Scientist: The target is a CopG-like ribbon-helix-helix domain-containing protein from Cyanobacteriota: MEINATSCNSPVARPRVTVYFSEEIYRYLVERADRELRTVANLVEYLVVQSVQQQQSEQQKPQQKPQE

The starting design is an 82-residue minibinder: MTLEEVSREASEGIERAARRAGISPEEAMARLPGLAPEELSPEEARRLLSLSDEEIERLARETGENYVIVDGRAFRLVRKSS

Predicted starting complex, target first:
């Protein structure tokens, strides 16, 4: 017999975020994700993580930026 | 791909990023490049939170705004600058 302590119905056990985009943002995400052969979820995840990591790294000192 | 599918995938992407970066989903959405969250007034938040998902999606499409709901708090994502 196993004690079931994991059957908790916690309505706020994990923070949830729900985003509702305008058509402008939708188009940008879909087009870029398609161009890069990735899902929208994967693209958004990448963009946020990259932004956090870059912000932490760029606080050290001036960097050479490629100009286009 | 539909707006509903994009919204669902973007929401999941933000949650995944928050877990990977060790930050809250609220902070993760604030790190979206080119967008900044603006918390809605209590009156706007109450109205938005009273709407169904479909109604919010329609509102976002009709107004051209981006909305975020995190833990019962409502935000508008605004473009930082052109």
């Amino acid at each position: 017999m196993e004690i079931n302590a994991t059957s908790c119905n916690s309505p706020v056990a994990r923070p949830r975020v729900t985003v509702y985009f305008s058509e402008e943002i939708y188009r940008y995400l879909v087009e870029r994700a398609d161009r890069e052969l990735r899902t929208v979820a994967n693209l958004v995840e990448y963009l946020v993580v990259q932004s956090v990591q870059q912000q932490q790294s760029e606080q050290q000192k001036p960097q050479q930026k490629p100009q286009e | 791909m539909t707006l509903e599918e994009v919204s669902r995938e973007a929401s999941e992407g933000i949650e995944r990023a928050a877990r990977r970066a060790g930050i809250s989903p609220e902070e993760a959405m604030a790190r979206l490049p080119g967008l900044a969250p603006e918390e809605l007034s209590p009156e706007e938040a109450r109205r938005l939170l009273s709407l169904s998902d479909e109604e919010i999606e329609r509102l976002a499409r009709e107004t051209g705004e981006n909305y975020v709901i995190v833990d019962g708090r409502a935000f508008r994502l605004v473009r930082k600058s052109s």

Where do they meet?

Colleague: Binder helices 1 and 2 cover a largely hydrophobic surface that includes target F21, Y26, V40 and V48. Binder strand 2 pairs with the target strand spanning V17 to Y20, and helix 4 rests against target Y20. These structures and all the binding effects, however plausible, are computed rather than measured.

Scientist: Binder S11 hydrogen-bonds to target V19, R20 forms a salt bridge with target E45, and E65 grazes target S22, to which binder N66 hydrogen-bonds. What is the net effect of S11R/R20K/E65N/N66A?

Colleague: A large predicted loss in binding. K20 keeps the bridge and N65 makes a backbone bond to target S22, but A66 loses its bonds there. Removing that amide may contribute.

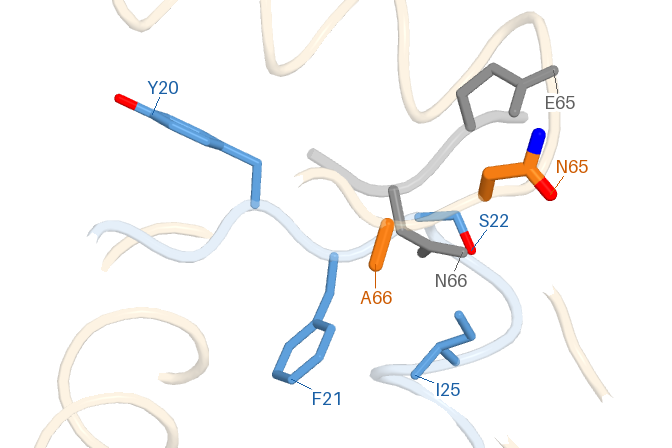
Binder N66A and E65N near target F21 and S22, with old side chains gray, new ones orange and target residues blue. Only one of the repeated predictions is pictured each time, with dashes for its possible hydrogen bonds; the text follows the consensus of the predictions, so the two can differ.

Scientist: Binder A17 touches target E45 and V48, R31 hydrogen-bonds to target S51 and Q55, and L35 meets target I25. Is A17V/R31L/L35R deleterious?

Colleague: Yes, severely so in the prediction. V17 keeps its neighbours, but L31 loses target Q55 and R35 hardly reaches target I25. A charge probably suits that hydrophobic contact poorly.

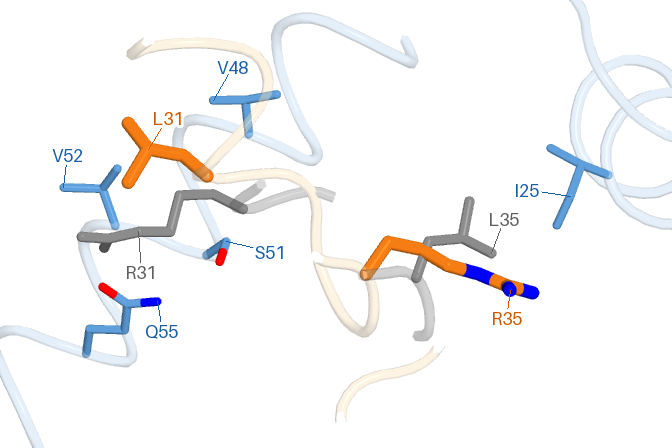
Binder R31L and L35R with target I25, V52 and Q55.

Scientist: Binder L3 lies against target Y26, R31 against target V52, and E57 against target Y20. Is the L3Q/R31M/E57Q variant a poorer binder?

Colleague: No, it is predicted to bind better and becomes the current lead. Q3 stays on target Y26, M31 lies along target S51, V52 and Q55, and Q57 adds a hydrogen bond to the target F21 backbone. Both flexible packing and the extra bond may help.

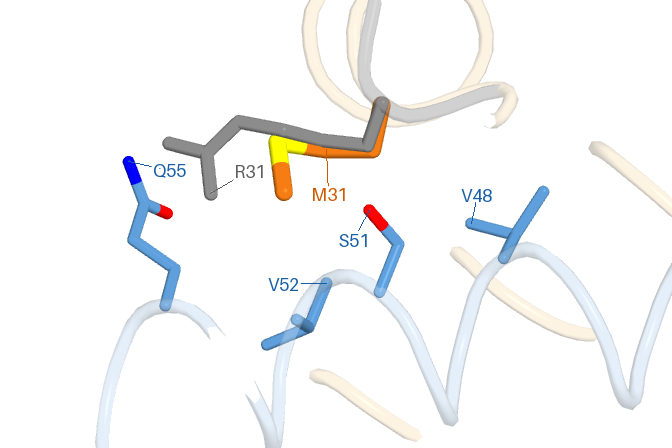
Binder R31M with target S51, V52 and Q55.

Scientist: Binder A21 touches target V52, P33 in helix 2 touches target L47, and Y67 pairs with target Y20. What is the net effect of A21L/P33W/Y67F on the current lead?

Colleague: A net loss in predicted binding. L21 adds target V49, W33 reaches target F21, I25, Y28 and L29, and F67 stays paired. Binder R79 loses its salt bridge to target E24, but the contacts offer no clear explanation.

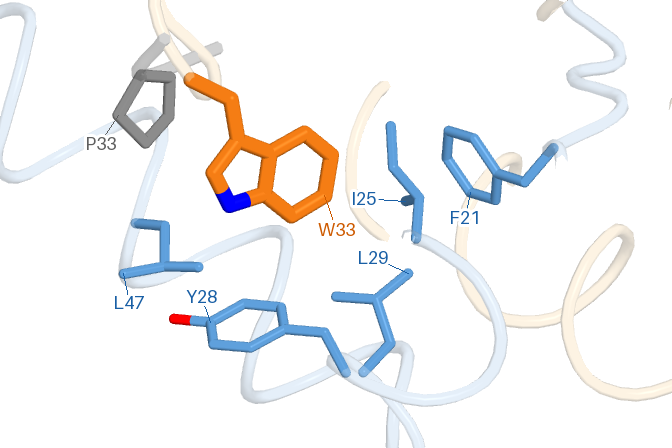
Binder P33W with target F21, I25, Y28, L29 and L47.

Scientist: Binder E9 hydrogen-bonds to the backbone of target V40 and A41, A28 grazes target V48, and A60 touches target Y20. Is E9R/A28E/A60L deleterious?

Colleague: Yes, modelled binding falls sharply. L60 keeps its contact, but R9 loses both bonds and E28 brings a charge against target V48. Glutamate can accept hydrogen bonds from backbone amides at a helix's start, a role arginine is unlikely to fill.

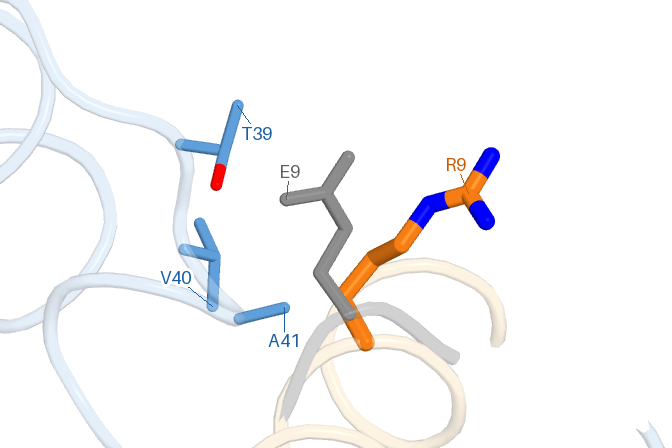
Binder E9R with target T39, V40 and A41.

Scientist: Binder A10 sits against target F21 and S11 bonds to target V19, while Y67 and I69 pair with target Y20 and T18. Is A10F/S11K/Y67V/I69V a poorer binder?

Colleague: Yes, it is predicted to be far poorer. No reliable bound arrangement emerges, so the new contacts are unknown. Crowding by phenylalanine at position 10 is one possibility.

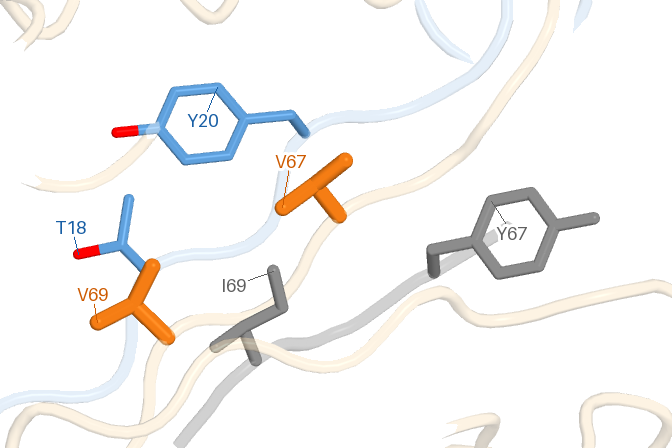
Binder I69V and Y67V with target T18 and Y20.

Scientist: In helix 1, Q3 touches target Y26, G13 skims target A41, and R16 bridges to target E45. What net effect does Q3L/G13S/R16K have?

Colleague: A computed loss in binding. L3 adds target E23 and K16 keeps the bridge. S13 bonds to the target A41 backbone, but binder E9 loses target V40, so a side chain at 13 may disturb nearby contacts.

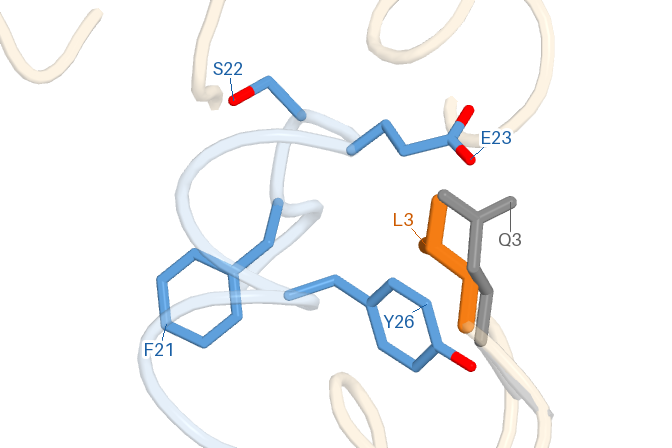
Binder Q3L with target E23 and Y26.

Scientist: Binder R16 pairs with target E45, loop residue I23 grazes target V52, and N66 bonds to target S22. Does R16H/I23P/N66I harm binding?

Colleague: Yes, the predicted harm is large, and the binder cannot be placed with confidence. Isoleucine lacks an amide, histidine is mostly uncharged and proline constrains the backbone; any could matter.

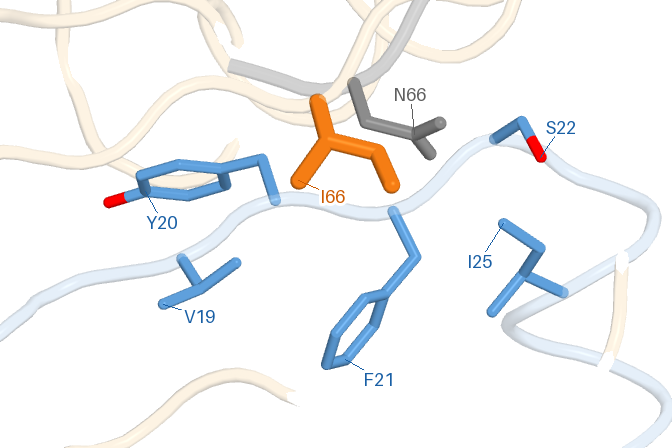
Binder N66I with target F21 and S22.

Scientist: Binder A10 meets target F21, M31 spans target S51, V52 and Q55, and I56 touches target Y20. Is A10Q/M31L/I56S poorer than the current lead?

Colleague: Yes, a much poorer binder by prediction. Q10 reaches target L29, S56 stays on target Y20, and L31 again misses target Q55. A larger, polar residue at 10 probably fits its hydrophobic surroundings badly.

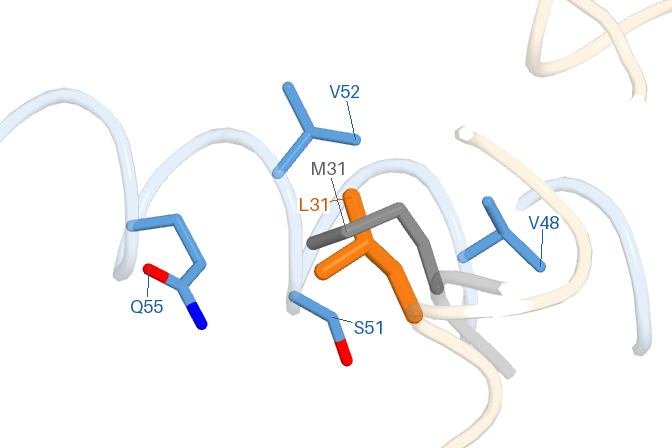
Binder M31L with target S51, V52 and Q55.

Scientist: Binder Q3, G13, R16 and N66 face target Y26, A41, E45 and S22, respectively. What is the net effect of Q3E/G13S/R16K/N66A?

Colleague: A large loss in expected binding. E3 keeps its contact, but K16 lacks the salt bridge and A66 the bonds to target S22. S13 again bonds to target A41, while binder E9 loses both its backbone partners. These polar losses plausibly add up.

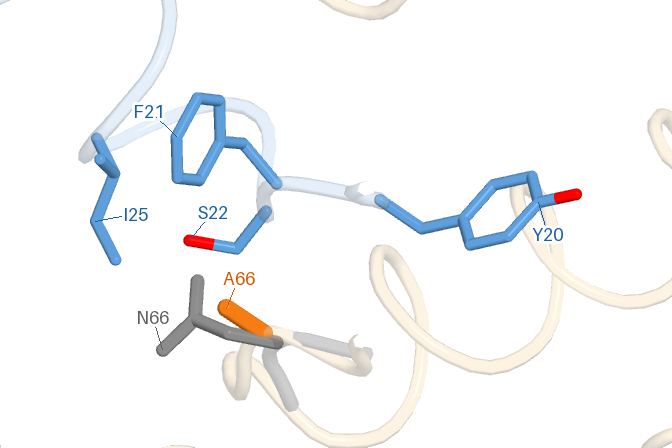
Binder N66A with target F21 and S22.

Scientist: Binder Q3 touches target Y26, G13 skims target A41, R20 bridges to target E45, and P33 meets target L47. Is Q3L/G13N/R20K/P33A deleterious?

Colleague: Yes, strongly, the predictions say. L3 and K20 keep those partners, A33 shifts to target I25, and N13 presses on target A41. Binder E9 again loses its bond to target V40, suggesting that glycine at 13 leaves useful room.

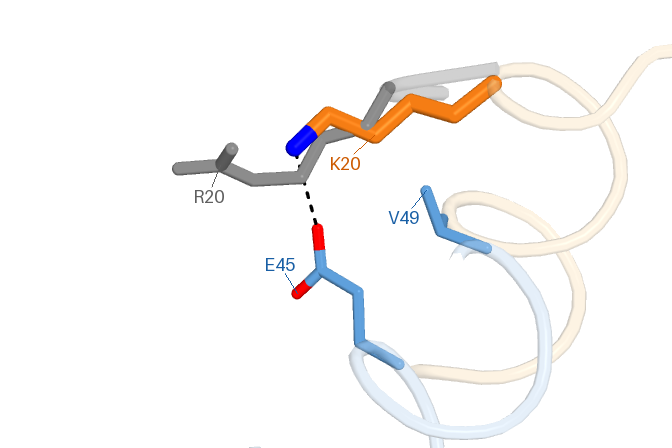
Binder R20K with target E45 and V49.

Scientist: In and beside strand 2, E65 grazes target S22, Y67 lies against target Y20, and V70 against target V17. Is the E65H/Y67M/V70K variant a poorer binder?

Colleague: Yes, poorer as modelled. H65 stays peripheral and K70 still touches target V17. M67 keeps the backbone pairing but stops packing against target Y20, hinting that a ring fits better there.

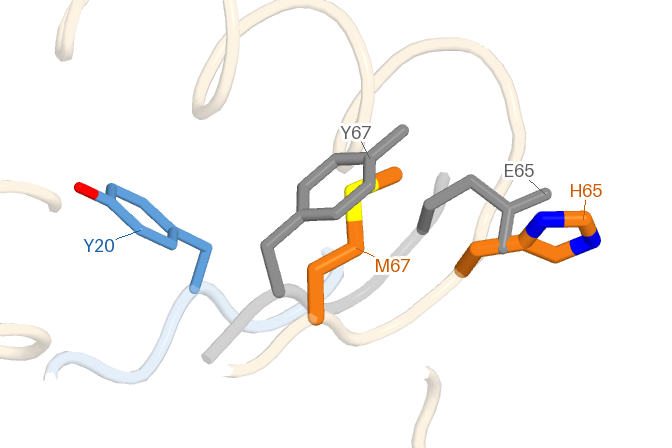
Binder Y67M and E65H with target Y20.

Scientist: Binder T2 grazes target Y26, S7 bonds to the target V19 backbone, E15 skims target R16 and V17, and A21 touches target V52. What is the net effect of T2S/S7N/E15K/A21L?

Colleague: A net gain in predicted binding, making this the current lead. S2 remains peripheral, N7 bonds to the backbone of target V19 and F21, K15 rests on target V17, and L21 covers target V49 and V52. Longer reach at 7 and 21 may help, though L21 also appears in a losing variant.

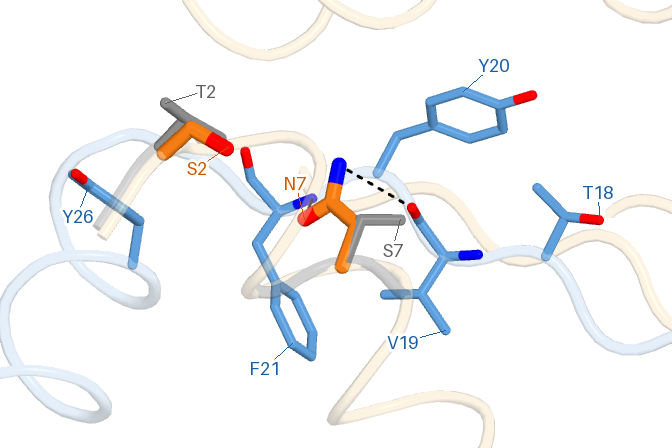
Binder S7N and T2S with target V19, F21 and Y26.

Scientist: Binder M29 has no lasting target contact, P33 starts out against target L47, and Y67 pairs with target Y20. Is M29S/P33W/Y67F deleterious?

Colleague: No, it is predicted to be advantageous and becomes the current lead. S29 grazes target V19, W33 covers target E24, I25 and Y28, and F67 keeps tyrosine's contacts. Binder L32 gains target F21, V44 and L47. Since P33W/Y67F also occurs in a losing variant, context seems to matter; perhaps the smaller S29 lets helix 2 settle differently.

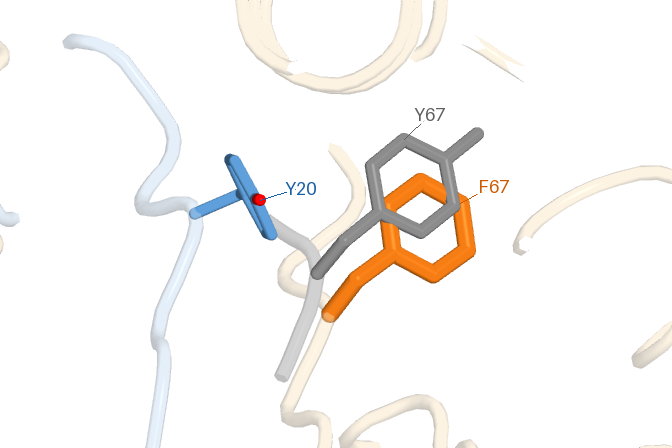
Binder Y67F with target Y20.

Scientist: Binder E12 just reaches target A41, while E26 and R79 now lack consistent target contacts. Is E12M/E26A/R79P a poorer binder?

Colleague: No, its predicted binding is about equivalent, so the current lead stays. M12 rests on target A41 and the other two remain disengaged, suggesting tolerant positions.

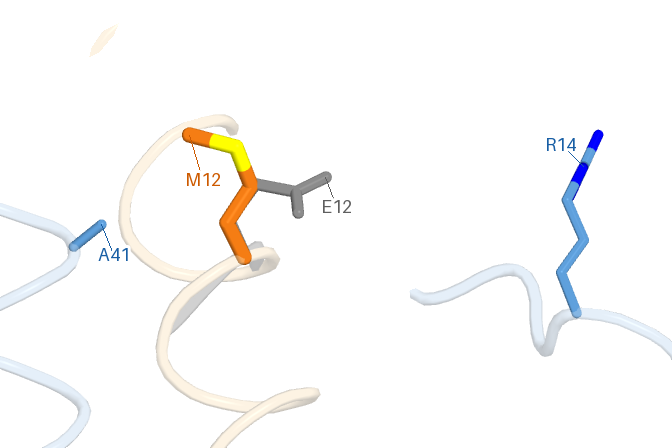
Binder E12M with target R14 and A41.

Scientist: Binder V6 touches target Y26 and L29, G64 grazes target S22, and D71 bonds to the target R16 backbone. What net effect does V6M/G64Y/D71Y have?

Colleague: A large computed loss in binding, with no dependable structure to inspect. Added bulk might crowd the interface or distort the loops flanking strand 2.

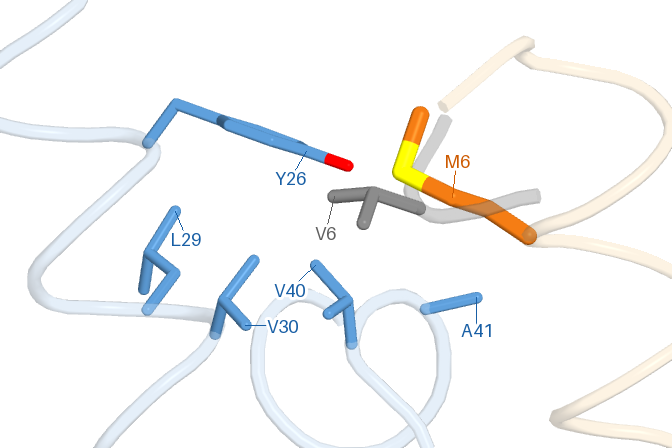
Binder V6M with target Y26, L29 and V30.

Scientist: Binder Q3 bonds to the backbone of target F21, which binder A10 also touches. R20 bridges to target E45, and V68 meets target V19. Is Q3L/A10I/R20I/V68Y deleterious?

Colleague: Yes, predicted binding is far weaker. I10 adds target L29 and V44, and Y68 adds target V17, but L3 loses the hydrogen bond and I20 the bridge. Extra hydrophobic contact apparently fails to compensate, and may overfill the site.

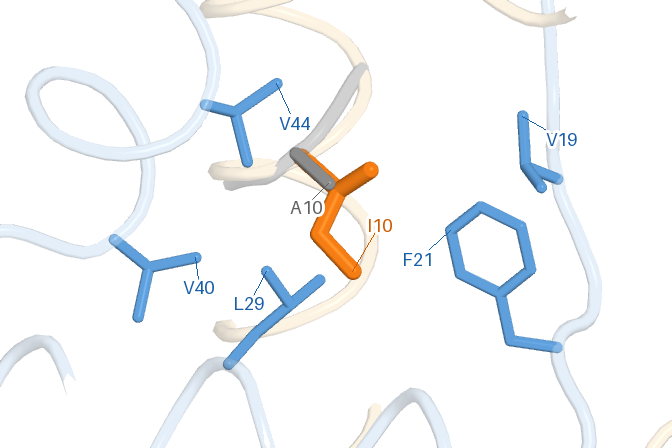
Binder A10I with target F21, L29 and V44.

Scientist: Binder Q3 touches target Y26, M31 reaches target Q55, W33 covers target E24, I25 and Y28, and I56 meets target Y20. Is Q3Y/M31T/W33K/I56M a poorer binder?

Colleague: Yes, it is expected to be poorer. Y3 and M56 keep their partners, but T31 loses target Q55 and K33 retains only target I25. Reduced coverage by helix 2 is a likely cause.

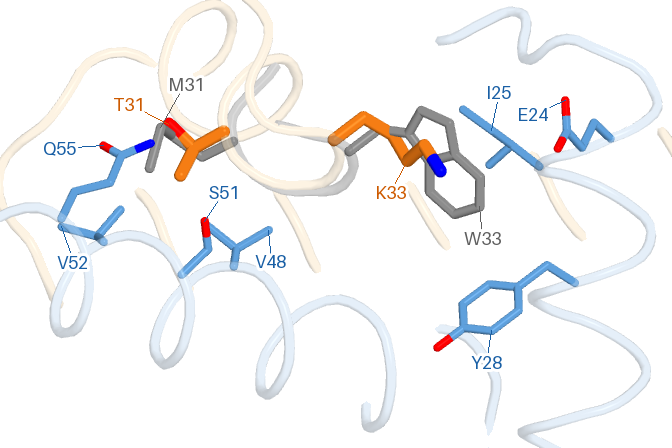
Binder M31T and W33K with target I25, Y28, V52 and Q55.

Scientist: Which design is best overall?

Colleague: The one carrying T2S/L3Q/S7N/E15K/A21L/M29S/R31M/P33W/E57Q/Y67F, predicted to bind far better than the start: MSQEEVNREASEGIKRAARRLGISPEEASAMLWGLAPEELSPEEARRLLSLSDEEIQRLARETGENFVIVDGRAFRLVRKSS

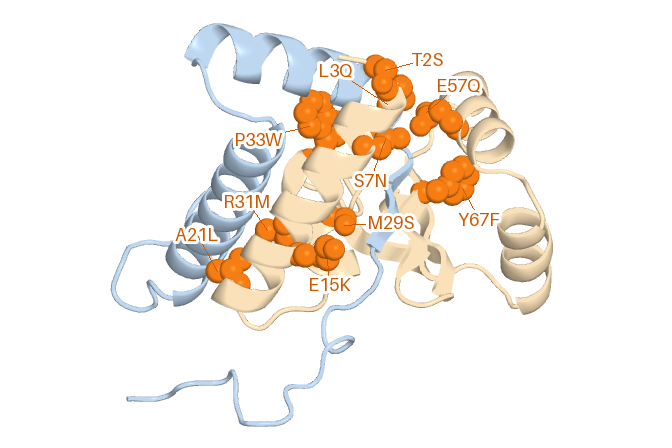
The final complex, with the target pale blue, the binder pale orange and side chains that differ from the start as orange spheres.

Scientist: What does this target want from a binder?

Colleague: Every variant combines substitutions, so individual preferences are inferences. The predictions favor polar side chains that meet the target's backbone: binder Q3, N7, E9, Q57, N66 and D71. They also favor keeping strand 2 paired, with an aromatic residue at 67 against target Y20, and keeping binder R16 and R20 beside target E45.

For packing, they favor leucine at binder 21 and 32 against the target's valine-rich helix, methionine at 31 reaching target Q55, and tryptophan at 33 over target I25 and Y28, at least alongside binder S29. They disfavor enlarging binder A10 or G13, reversing the charge at 9, shortening 31 and removing the amide at 66. Added contacts tend not to improve predicted binding when they come at the cost of hydrogen bonds at binder 9 or 66.